# A nanobody against a DUF1905 domain

The binder covered a face of a DUF1905 domain-containing protein from Actinomycetota, where strands and loops present aromatic side chains, a glycine-rich stretch and several arginines. Nothing was measured in the laboratory: the structures and the effect of each change were all computed.

Target: MDIVFDAELWVWDARRADTWTFVSLPADASDEISDLTEGSRPGFGSVRVRVRVGATTWTTSVFPDKARGCYVLPVKRAVREAEGLHPGDTTAVTLEVLTRPA

Starting nanobody: QVQLQESGGGLVQAGGSLRLSCAASGNSIKDYSMGWYRQAPGKEREFVAAIYDVGLPYYADSVKGRFTISRDNAKNTVYLQMNSLKPEDTAVYYCASEDGRYWGQGTQVTVSS

Predicted complex (target, then binder):
């Protein structure tokens, strides 16, 4: 099942030179992910996903962000460089939740 | 399959420091989020810190500012640097995978007043 949305790139902590760049998932996508993964105890409750942006596909996790009230998706430097993306840009994101077989 | 082994625990005076290590074997942990948990006698196990696959750390409020989680993917190892230790930090510390599927055996940390 694919979740598709447009999102703007933003920087996690502009005070740090080695900070991370993210996009935020819309509320409906975040709710769906939260429902699918209810009951996880360790860590933040992060969720494994396969992601496509432009021509680049990779696997990572989305993380809950209490301050934003949604999941956030890291966009690695290698992906940003390959796709010509910078903070403030908007990109289409296709996301598949990777769940364990029942 | 991943096996996790903690080390670095011990006895330390209040205000002191310890560095815990969690060595993983069997498979690489570079693409997984990893965490530290602790359990004091007679208490439920509690979350201490996590580090995401991309390296972003997260801390329980009780340890924020005193503990630092880090990872070295080349060594397949996660670390917990514990500074300004307090007697209430006394517990068995466990390394675990994000989903709770893999756990280490634990390492004892005892902080004397």

Numbering runs sequentially along each chain, without an antibody scheme. All mutations were in the binder, and each mutant was made from, and compared with, the best design so far, called the working design.

## CDR2 and its neighbours

D53→H/G55→I/Y58→Q reduced predicted binding. Binder D53 had formed a salt bridge with target R48 and a hydrogen bond to target T60, G55 had grazed target W20, and Y58 had rested on target F44. The mutant could not be placed reliably. Losing the acid was one plausible cause among three changes.

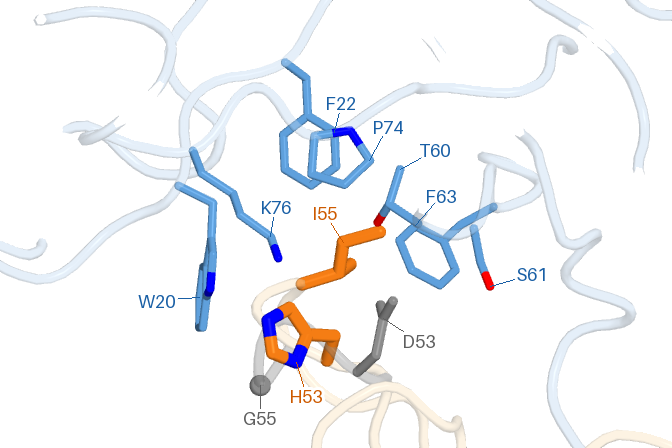
D53→H/G55→I overlaid on the earlier pose near target W20, T60 and S61, with old side chains gray, new ones orange and target residues blue. In every panel, a dashed line is a polar contact in that particular model; the text counts only contacts that most of the models share.

Predicted binding also fell with D31→Y/V54→P/P57→I, which left the pose uncertain. The backbones of binder D31 and V54 had hydrogen-bonded to target R48 and W20 respectively, while V54 and P57 both lay against that tryptophan. Proline lacks an amide hydrogen and restricts the backbone, so moving it within CDR2 may have distorted the loop.

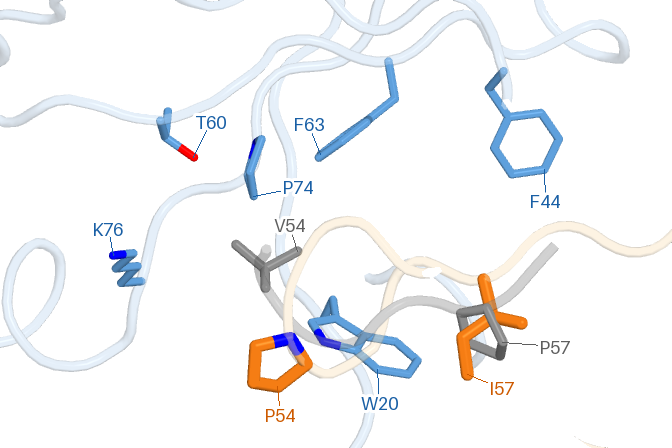
V54→P/P57→I overlaid on the earlier pose near target W20, F63 and P74.

With V54→T/S97→L/E98→P, predicted binding was again reduced, and no dependable complex emerged. Threonine brought a hydroxyl where binder V54 had met the nonpolar surfaces of target W20 and P74, and proline removed the carboxylate of E98, which had hydrogen-bonded to target S46. Binder S97 had made no lasting contact.

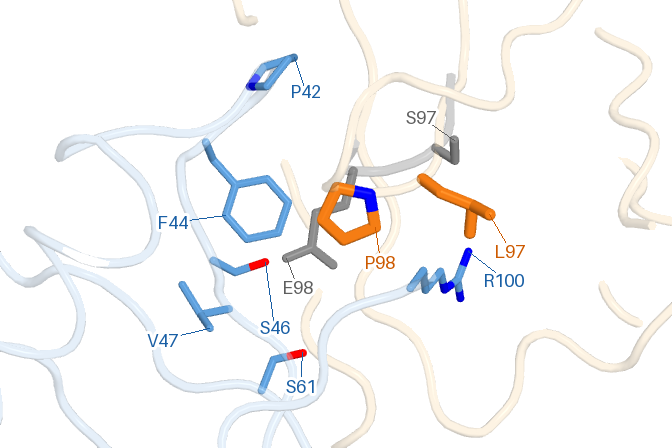
S97→L/E98→P near target P42, F44 and S46.

## The aromatic patch

A50→V/L56→F/Y102→M improved predicted binding. Binder V50 reached target F44, which alanine had not, and F56 added target F22 to leucine's contacts with W12 and W20. Position 102 stayed out of the interface. The pose shifted: binder Y58 gained target W12 and a hydrogen bond to D65, while binder F47 left target G43 and V54 lost its backbone bond to target W20. Fuller hydrophobic packing probably helped, though no mutation was tested alone. This became the working design.

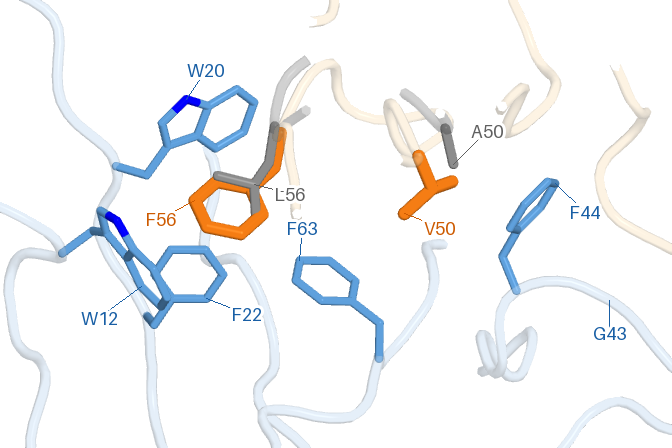
A50→V/L56→F beside target W12, W20, F22 and F44.

D53→E/F56→Q/E98→S sharply reduced predicted binding and gave no trustworthy pose. Glutamate kept the charge of binder D53 but lengthened a side chain that had bridged target R48 and, in the shifted pose, S61. Glutamine put a polar amide where F56 had met three target rings. Binder E98 had only skimmed the target loop around F44.

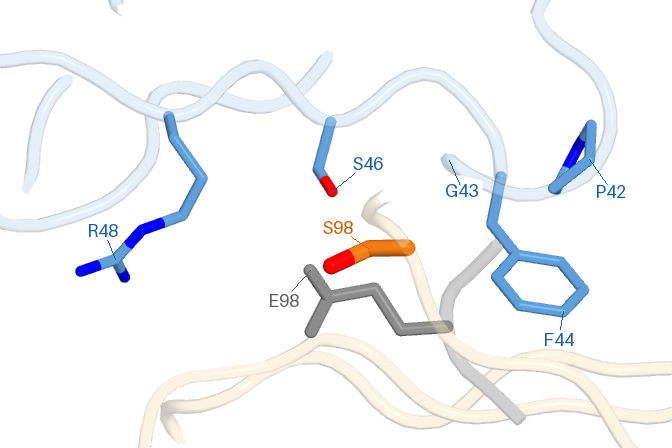
E98→S near target G43, F44 and S46.

Predicted binding declined with Y52→F/Y58→E. Binder Y52 had hydrogen-bonded to the backbone of target F44 and touched F44, S46 and F63; phenylalanine kept only F63. E58 merely brushed target W12, giving up tyrosine's hydrogen bonds to target D65 and the K66 backbone. Binder D31, V54 and P57 regained earlier contacts without making up the difference, perhaps because the new acid was unwelcome near target D65.

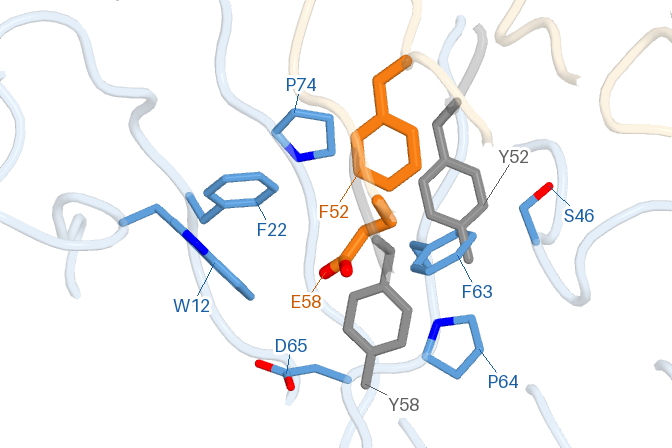
Y52→F/Y58→E near target W12, F63 and D65.

V50→G/D53→G/F56→I caused a large drop in predicted binding, with no settled placement. The glycines removed the side chains that had met target F44 and R48 and probably loosened CDR2, while isoleucine offered target W12, W20 and F22 no ring.

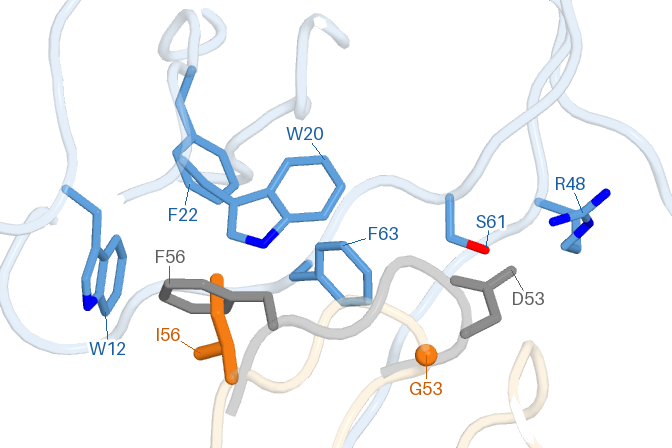
D53→G/F56→I near target W12, W20, F22 and R48.

For S33→N/Y52→F/F56→Y, predicted binding was lower and the pose unresolved. Binder S33 had lightly touched target S46. F52 had been compatible with a defined pose before, so the larger N33 or the hydroxyl of Y56, at the target's aromatic patch, may have added to the trouble.

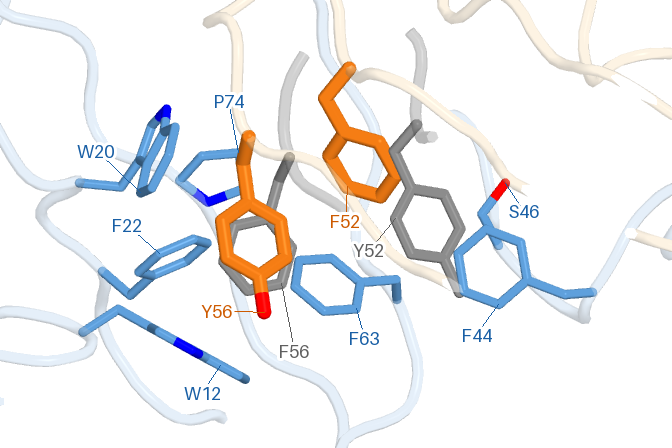
Y52→F/F56→Y near target W12, W20, F22 and F63.

## The CDR2 turn and the target strands

D53→Y/G55→W/S97→V reduced predicted binding greatly. Tyrosine could not replace the salt bridge from binder D53 to target R48. G55 and S97 had only grazed target W20 and F44 respectively, and a bulky tryptophan may have strained the turn. No reliable structure was available to tell.

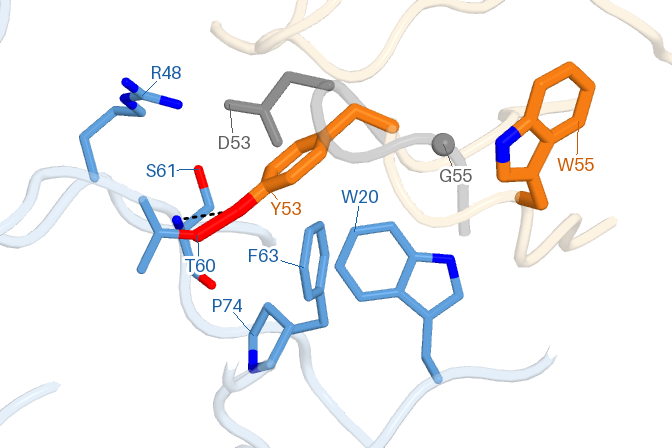
D53→Y/G55→W near target W20, R48 and S61.

A steep loss of predicted binding followed Y52→R/G55→M/Y58→F, again without a credible pose. Arginine replaced the binder ring against target F63 and brought positive charge toward the region of R48. Methionine displaced the turn's flexible glycine, and F58 lacked the hydroxyl available for bonding near target D65.

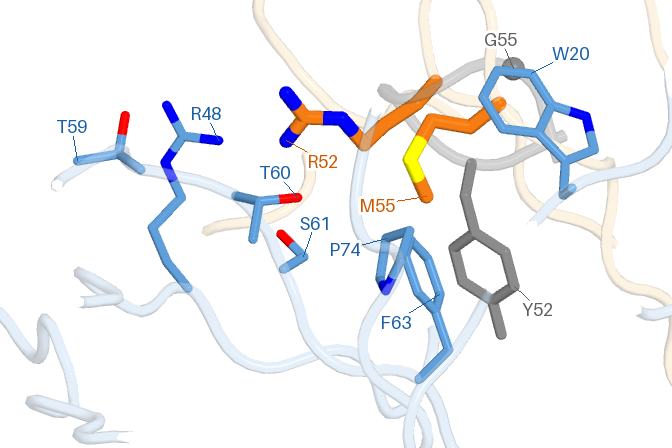
Y52→R/G55→M near target W20, R48 and F63.

Y52→E/D53→G left predicted binding much weaker and the binder's position in doubt. In effect the acid moved back by one residue, sacrificing both the ring against target F63 and the original salt bridge to R48. Negative charge somewhere in CDR2 was apparently not enough.

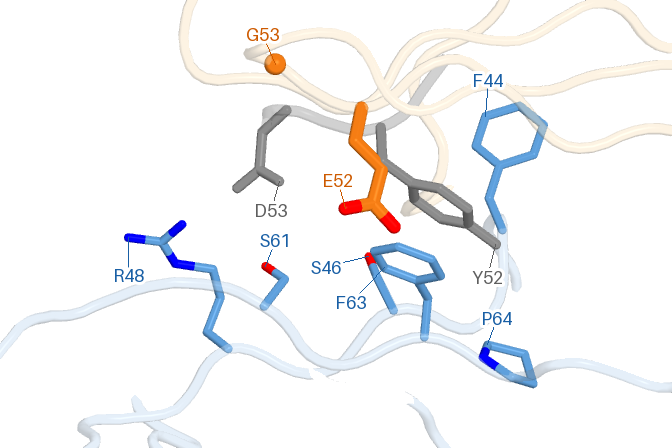
Y52→E/D53→G overlaid on the earlier pose near target R48, S61 and F63.

Predicted binding dropped heavily with V54→Y/G55→V/E98→L, for which no convincing complex was found. Binder V54 had lain against target W20, with G55 just alongside, and enlarging both may have crowded the turn. Leucine also took away the hydrogen-bonding ability of binder E98 beside target S46.

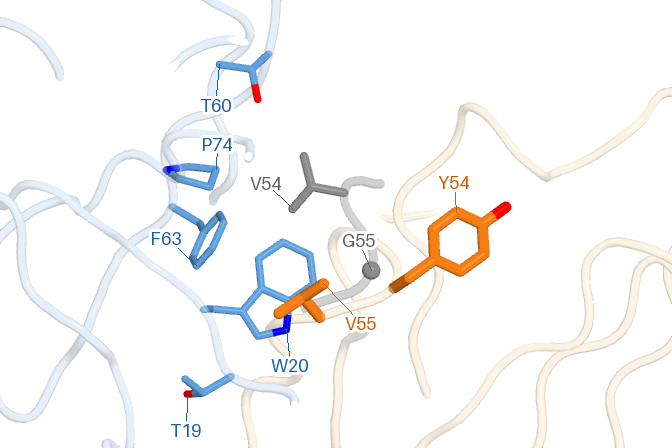
V54→Y/G55→V overlaid on the earlier pose near target W20, T60 and P74.

## The glycine-rich loop and the rim

D99→N/G100→L improved predicted binding. Binder D99 had skimmed target R41, P42 and G43, and G100 had shared a backbone hydrogen bond with target P42. Neither replacement held a contact, although binder V54 now reached target T60. The contacts did not readily explain the gain. Both mutations were carried forward.

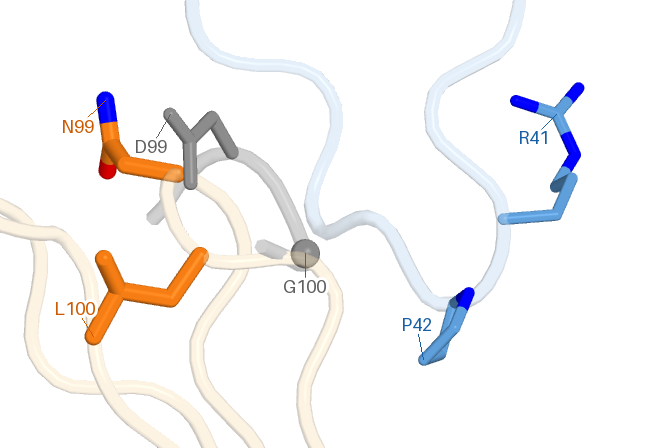
D99→N/G100→L near target R41 and P42.

Predicted binding rose with Y32→D/Y52→H/Y58→N. Binder position 32 made no lasting contact before or after, H52 retained only target F63, and N58 gave up all of tyrosine's contacts. Elsewhere, binder D31 gained a salt bridge to target R48, and V54 recovered its backbone bond to target W20 while leaving T60. Smaller side chains may have let the loops settle better, and the two tyrosines' hydrogen bonds were evidently dispensable in this combination. This mutant became the working design.

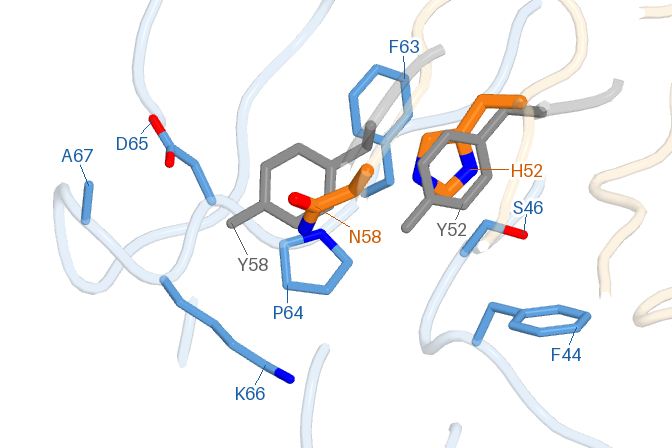
Y52→H/Y58→N near target F44, F63 and D65.

H52→Y/E98→L/R101→E strongly reduced predicted binding. Binder E98 had by now been hydrogen-bonding to the backbone of target F44, G45 and S46 and to the S46 side chain; leucine only brushed this loop. Binder D31 also lost target R48, and S33 its bond to target S46. Y52 added a contact with target S46, and E101 removed a like-charge pairing but scarcely reached target R100. Losing the glutamate's network was the likeliest cause, though it was not isolated.

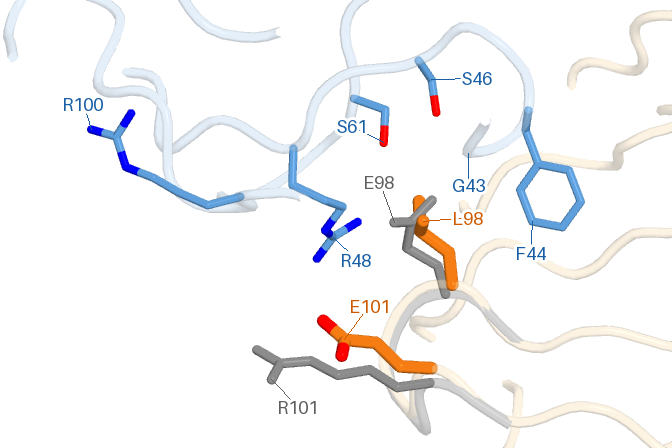
E98→L/R101→E near target F44, S46 and R100, with the old binder overlaid on the new pose.

D31→N/M34→E/F56→L brought a large fall in predicted binding, and the pose became unreliable. Asparagine neutralised a binder partner of target R48, and leucine shrank the side chain that touched target W12, W20, F22 and F63. Binder M34 had hardly met the target, but this position usually faces the nanobody core, where a charge could disturb folding.

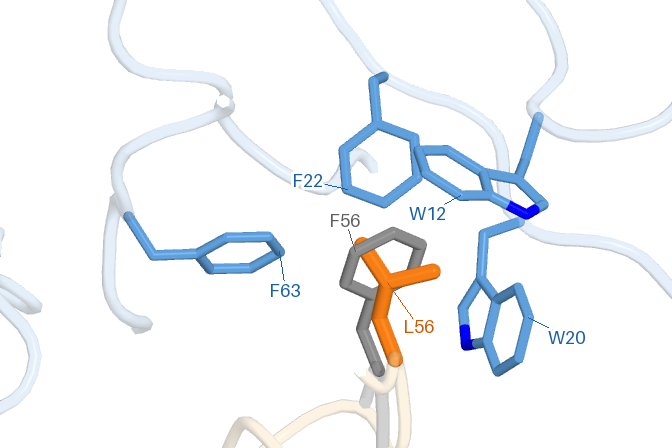
F56→L near target W12, W20, F22 and F63.

## The whole interface

The best design overall carried Y32→D/A50→V/Y52→H/L56→F/Y58→N/D99→N/G100→L/Y102→M. Its predicted binding was greatly improved over the start, and its interface was modelled with confidence.

Final nanobody: QVQLQESGGGLVQAGGSLRLSCAASGNSIKDDSMGWYRQAPGKEREFVAVIHDVGFPNYADSVKGRFTISRDNAKNTVYLQMNSLKPEDTAVYYCASENLRMWGQGTQVTVSS

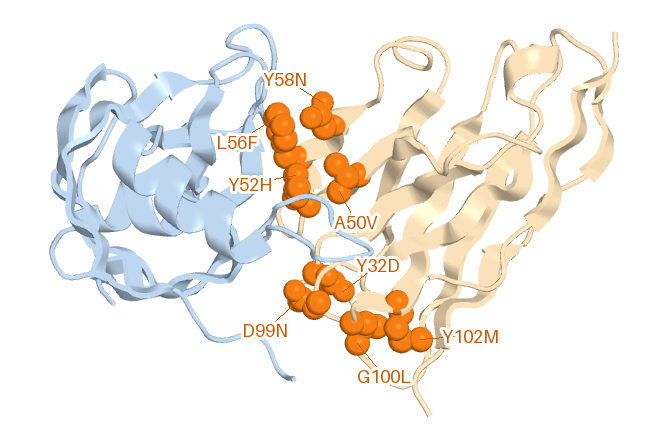
The whole final complex, with the target pale blue, the binder pale orange and side chains that differ from the start as orange spheres.

Because mutations came in groups, the preferences at single positions remained inferences. The predictions favored hydrophobic cover for the target's aromatic patch: binder F56 against W12, W20, F22 and F63, supported by compact V54, P57 and the H52 ring. Target F44 was enclosed by binder Y37, F47, V50 and A96, and target P42 met binder A96 and W103.

They also favored well-placed acids: binder D53 between target R48 and S61, D31 as a second partner for R48, and E98 against the backbone of target residues 44–46, with binder S33 bonding to target S46. Binder positions 32, 58, 99, 100 and 102 needed no direct contact. The changes to avoid, on these predictions, were replacing D53 or E98, removing the charge of D31, putting polar or aliphatic side chains in place of F56, charging position 52, and adding bulk at V54 or G55.